The surface covered by this antibody Fv was a patchwork of helices, loops and strands, mixing charged and nonpolar side chains, on a DUF4286 family protein from unclassified Flavobacteriales. All structures and binding effects described here were computed, not measured.

Target sequence: MIIYNVTVTLNENIHSRWVEWIRHEHIPEVLSTRLFKKAVLSRIISDKELTYAIAYYAENSSKLESYKKNYSNQLRQKSFEKFGDSALSFRTELEFIDEFVI

Starting binder: VH: QVQLQQSAAELARPGASVKMSCKASGYTDNFHFMHWVKQRPGQGLEWIGYIFIGFDIKEYNQNFKDKTTLTADKSSSTAYMQLNSLTSEDSAVYYCARQTPFSELAYWGQGTLVTVSA VL: DIVLTQSPASLAVSLGQRATISCRASESLGSFFDPELNWFQQTPGQPPKLLIYGASNRASGVPARFSGSGSGTDFSLNIHPMEEDDTAMYFCQQDDHSSFTFGGGTKLEIK

Binder residues are marked HC (heavy chain) or LC (light chain) and numbered sequentially along each chain. Unmarked residues belong to the target. Each step was made on the best design so far and compared with it.

## Step 1: LC E36D

For LC E36D, the predicted outcome was a gain of affinity. In CDR-L1, the glutamate had rested against Lys37 and formed a salt bridge with it. The shorter aspartate kept only the bridge, while HC Thr100 gained a backbone hydrogen bond to Arg34 and HC Pro101 met Ser32. A shorter acid may have let the binder seat better. The swap was carried forward.

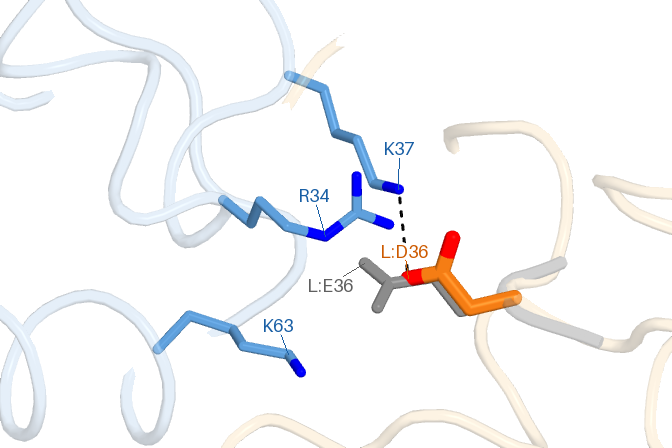
LC E36D near Arg34, Lys37 and Lys63, with the old side chain gray, the new one orange and target residues blue. Here and below, any dashes link polar atoms that lie close in one sampled model; the text goes by what most predictions agree on, which may be fewer bonds.

## Step 2: LC D95E

Applied to this binder, LC D95E was predicted to be highly detrimental. The CDR-L3 aspartate had formed a salt bridge with Arg34. With glutamate, no reliable binding pose emerged, so the contacts offered no explanation. The charge was unchanged, which suggested that length mattered. The swap was dropped.

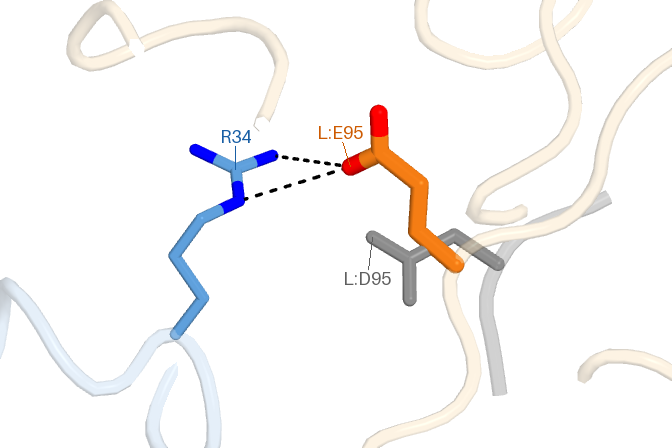
LC D95E beside Arg34.

## Step 3: HC F33R and LC D95I

The variant with HC F33R and LC D95I lost predicted affinity. In CDR-H1, phenylalanine had lain against Thr33 and Arg34. Arginine hydrogen-bonded to Ser32, Thr33 and Tyr71 but brought positive charge close to Arg34, whose salt bridge to LC position 95 vanished with isoleucine. Either electrostatic change could have outweighed the new bonds, and neither was kept.

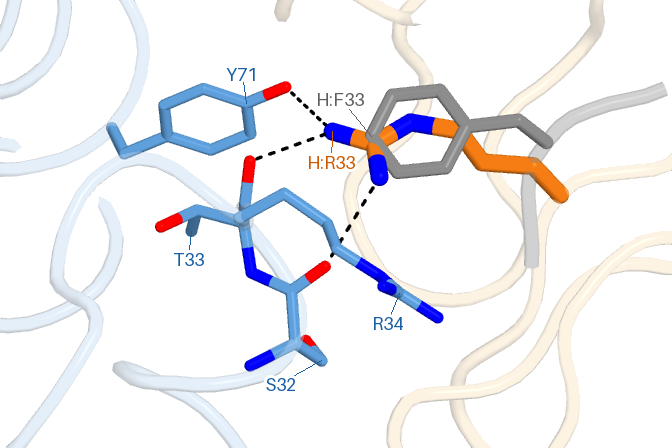
HC F33R among Ser32, Thr33, Arg34 and Tyr71.

## Step 4: HC F31L and LC G30Q

With HC F31L and LC G30Q, predicted binding weakened sharply. The CDR-H1 phenylalanine had leaned on Glu29, and the CDR-L1 glycine had grazed Glu59. Neither replacement held a lasting contact, and HC Thr100 lost its bond to Arg34. Blame could not be apportioned, and the pair was discarded.

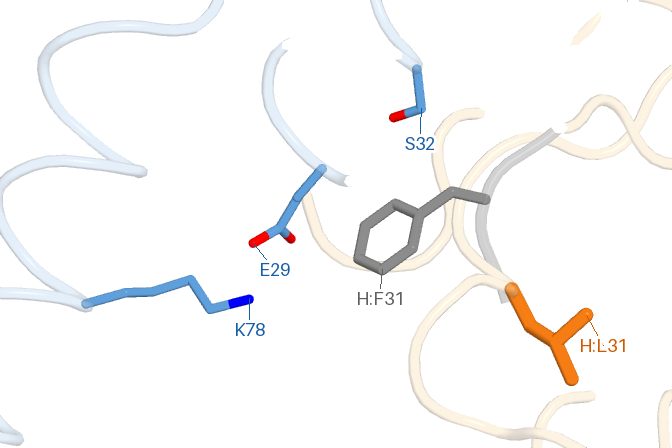
HC F31L near Glu29, Ser32 and Lys78.

## Step 5: HC F31W

For HC F31W, the prediction was essentially no change in affinity. The larger ring extended the contact from Glu29 to Pro28 and Ser32. Covering more of this helix brought no evident benefit, so phenylalanine stayed.

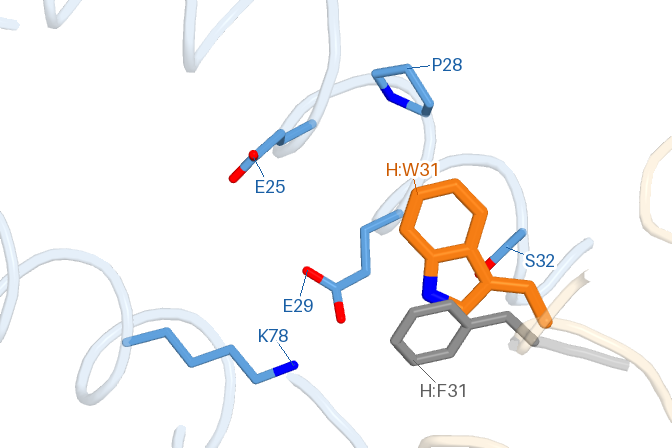
HC F31W with Glu25, Pro28, Glu29, Ser32 and Lys78.

## Step 6: HC F31L and HC F52H

Applied together, HC F31L and HC F52H were predicted to benefit binding. Leucine touched Ser32 as well as Glu29. In CDR-H2, phenylalanine had lain against Ser32, Thr33 and Tyr71. Histidine gave up Thr33 but added hydrogen bonds to the side chain and backbone of Ser32. A polar ring plausibly suited that serine, although neither swap was tested alone. Both entered the best design so far.

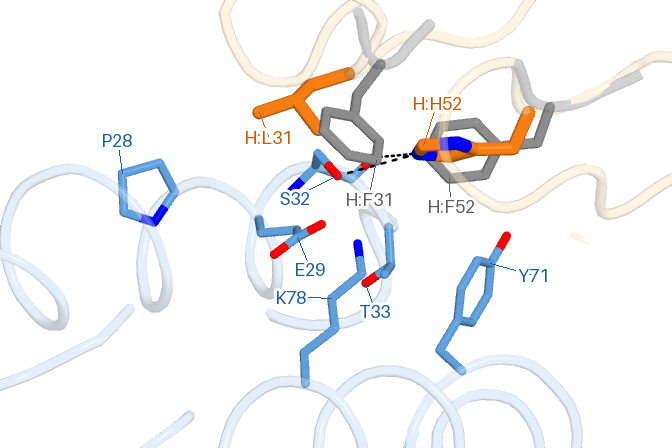
HC F52H and HC F31L with Pro28, Glu29, Ser32, Thr33 and Tyr71.

## Step 7: LC D96Y

The LC D96Y variant showed a predicted affinity loss. This CDR-L3 aspartate had formed a salt bridge with Lys63. Tyrosine kept only a backbone hydrogen bond there, while touching Glu59 and bonding to Asn60. LC Phe32 and LC Phe33 also lost their backbone bonds to Glu59. The new contacts apparently fell short of replacing the old, and aspartate stayed.

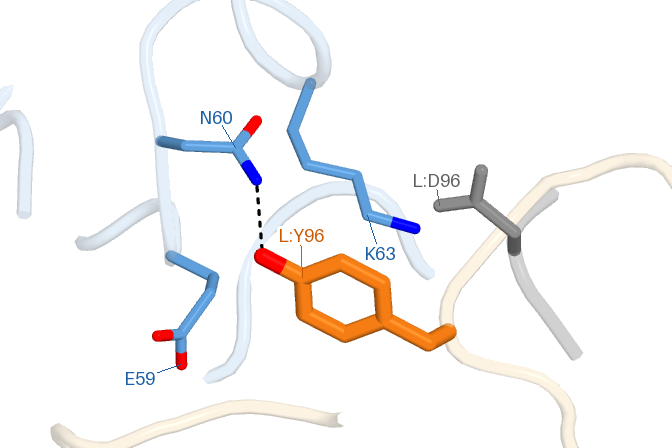
LC D96Y near Glu59, Asn60 and Lys63.

## Step 8: HC F55L and HC I57G

With HC F55L and HC I57G, modelled binding weakened. Both shrank CDR-H2 side chains. Leucine retained Glu29, Tyr71 and Gln74 but no longer reached Leu75, while glycine lost the isoleucine's contact with Asn70 and only brushed Tyr71. This helical face seemed to need nonpolar bulk, and the pair was dropped.

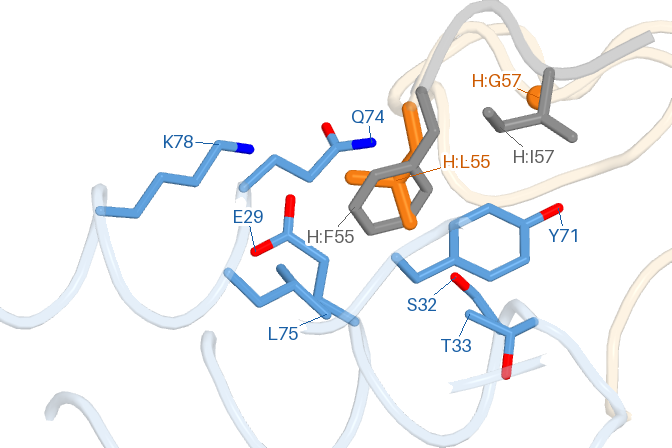
HC F55L and HC I57G facing Glu29, Tyr71, Gln74 and Leu75.

## Step 9: HC L31H and LC D95S

For HC L31H with LC D95S, the predicted outcome was a large loss of affinity. Histidine only skimmed Glu29 and Ser32, where leucine had sat closely, and HC His52 lost its bonds to Ser32. Serine could not replace the salt bridge to Arg34. Every departure from LC Asp95 had now fared badly, hinting that both its charge and its length counted. Neither swap was kept.

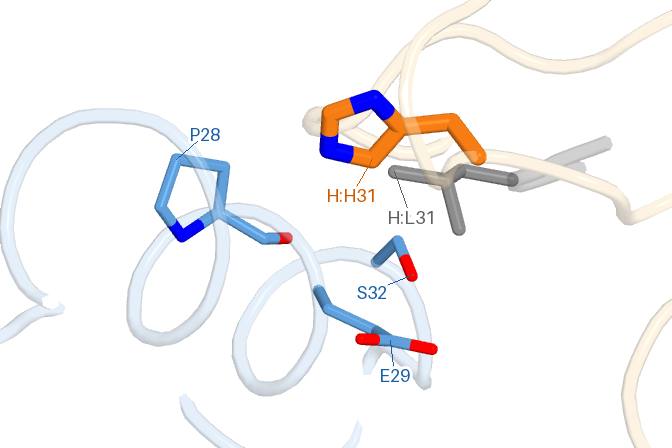
HC L31H beside Pro28, Glu29 and Ser32.

## Step 10: LC G30A

Applied alone, LC G30A was predicted to harm binding. Alanine grazed Glu59 just as glycine had, so local contacts explained little. Farther away, HC His52 lost its bonds to Ser32 and HC Phe33 left Arg34. The loop may have needed glycine's backbone freedom, which would also fit the glutamine in step 4. Glycine stayed.

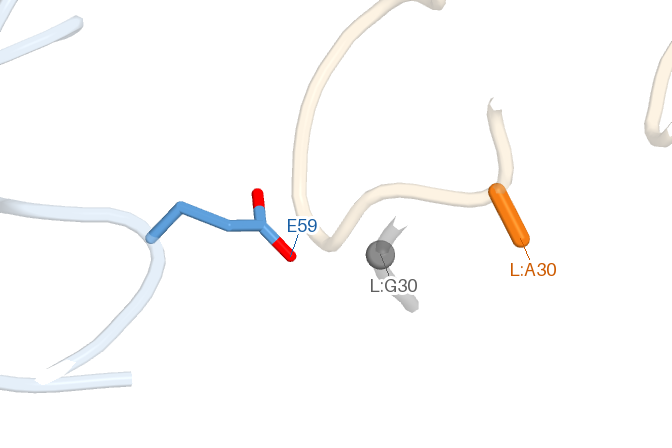
LC G30A next to Glu59.

## Step 11: LC F32N and LC H97D

The variant carrying LC F32N and LC H97D lost predicted affinity. In CDR-L1, phenylalanine had covered Met1, Glu59 and Phe96, whereas asparagine touched Met1 and hydrogen-bonded to Glu59. In CDR-L3, histidine had bonded to the Thr33 backbone and rested on Leu35 and Tyr71, whereas aspartate merely brushed Lys63. The binder shifted, perhaps for want of both rings, and the pair was rejected.

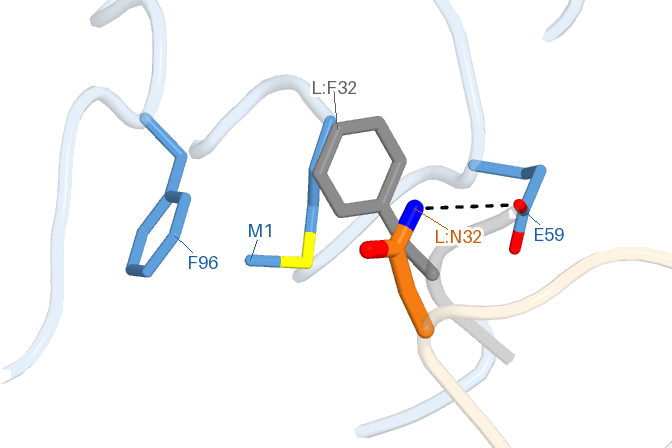
LC F32N with Met1, Glu59 and Phe96.

## Step 12: HC P101V and LC G30S

With HC P101V and LC G30S, computed binding weakened. In CDR-H3, valine touched Pro28 where proline had touched Ser32. Serine gained a hydrogen bond to Glu59, but HC His52 lost its bond to the Ser32 backbone. Replacing proline or glycine can reshape a loop, so either swap might have been responsible. Both were dropped.

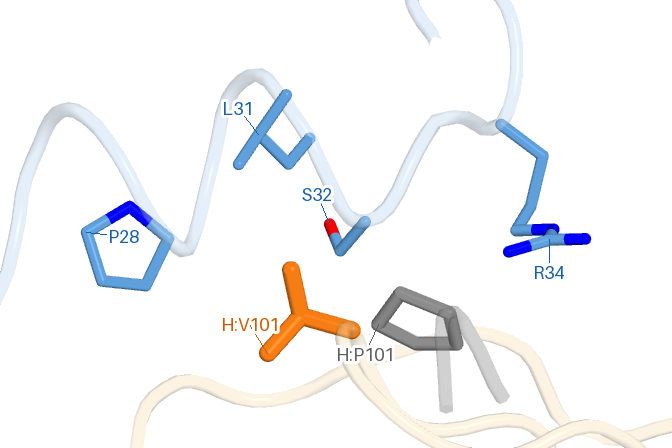
HC P101V near Pro28, Leu31, Ser32 and Arg34.

## Step 13: LC D96K

For LC D96K, a large loss of affinity was predicted. The salt bridge to Lys63 gave way to a backbone hydrogen bond, and the binder shifted, taking HC Leu31 off Glu29 and Ser32. Lysine removed the charge pairing, as tyrosine had, and probably added repulsion. Aspartate stayed.

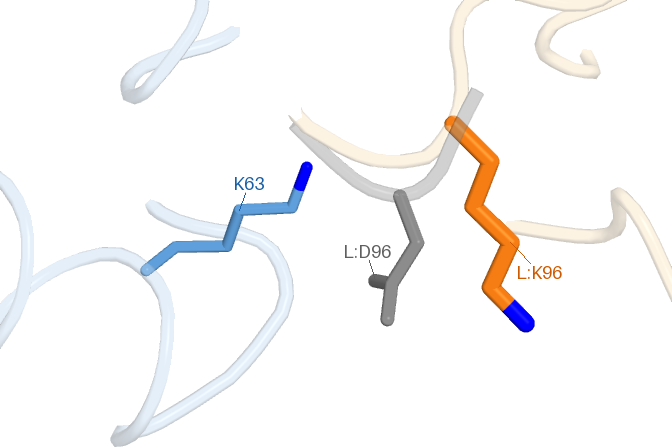
LC D96K beside Lys63.

## Step 14: HC Q99Y and LC H97I

Applied jointly, HC Q99Y and LC H97I were predicted to be detrimental. The CDR-H3 glutamine had rested on Arg34, which tyrosine scarcely reached. Isoleucine touched Arg34 and Leu35 but lacked histidine's bond to Thr33. HC Thr100 and HC Glu104 also lost their links to Arg34, a likely cost. The pair was discarded.

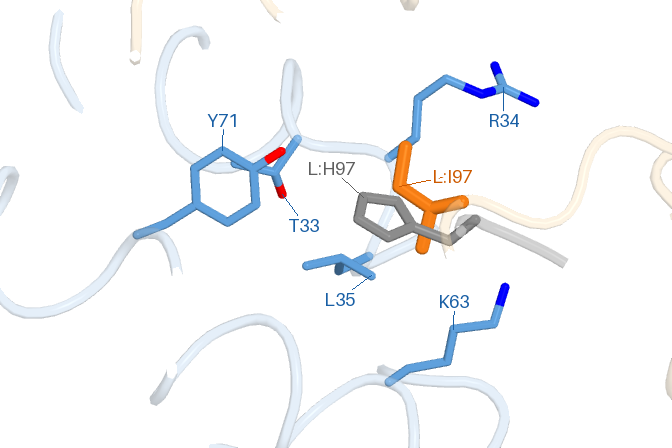
LC H97I among Thr33, Arg34, Leu35, Lys63 and Tyr71.

## Step 15: HC K58T and HC E104D

The variant with HC K58T and HC E104D gained predicted affinity. The CDR-H2 position made no lasting target contact as lysine or threonine. In CDR-H3, aspartate preserved glutamate's salt bridge to Arg34, and LC Asp36 now bridged to that arginine too. Tighter charge pairing may have helped, though neither swap was isolated. Both were kept.

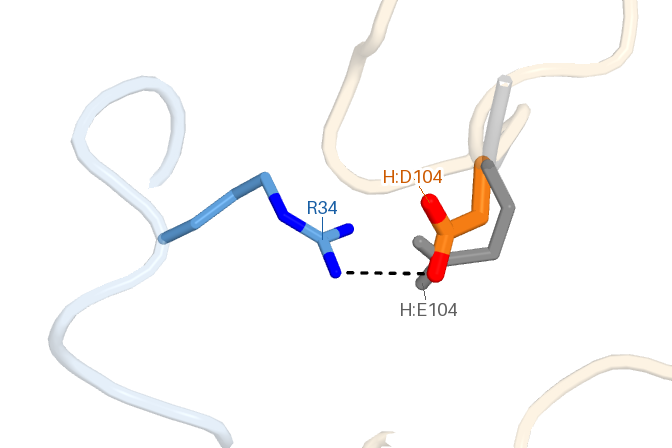
HC E104D beside Arg34.

## What the predictions favored

The best design overall combined LC E36D with HC F31L, F52H, K58T and E104D. It was predicted to bind far better than the starting design, with moderate confidence in the modelled interface.

Final binder: VH: QVQLQQSAAELARPGASVKMSCKASGYTDNLHFMHWVKQRPGQGLEWIGYIHIGFDITEYNQNFKDKTTLTADKSSSTAYMQLNSLTSEDSAVYYCARQTPFSDLAYWGQGTLVTVSA VL: DIVLTQSPASLAVSLGQRATISCRASESLGSFFDPDLNWFQQTPGQPPKLLIYGASNRASGVPARFSGSGSGTDFSLNIHPMEEDDTAMYFCQQDDHSSFTFGGGTKLEIK

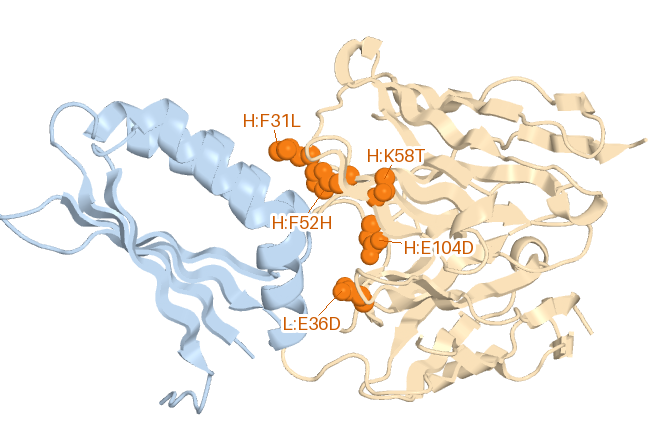
The final complex, with the target pale blue, the binder pale orange and side chains that differ from the start as orange spheres.

The predictions favored short acids around the target's basic residues. LC Asp95, LC Asp36 and HC Asp104 surrounded Arg34, supported by HC Gln99, Thr100 and Pro101, and LC Asp36 also paired with Lys37. Aspartate was preferred at LC position 96 near Lys63, although the final model showed only a backbone bond there.

Elsewhere, they favored hydrogen-bonding rings at HC His52 and LC His97, facing Ser32 and Thr33. Nonpolar bulk suited HC Phe33 against Thr33 and Arg34, HC Phe55 and Ile57 around Tyr71, and LC Phe32 and Phe33 over Met1 and Glu59. HC position 31 accepted several nonpolar side chains. Many of these preferences rested on paired swaps and remained tentative.

The changes to avoid, by these predictions, were positive charge near Arg34 or Lys63, replacing LC Asp95 even with glutamate, adding a side chain at LC Gly30, and trimming the nonpolar contacts of CDR-H2.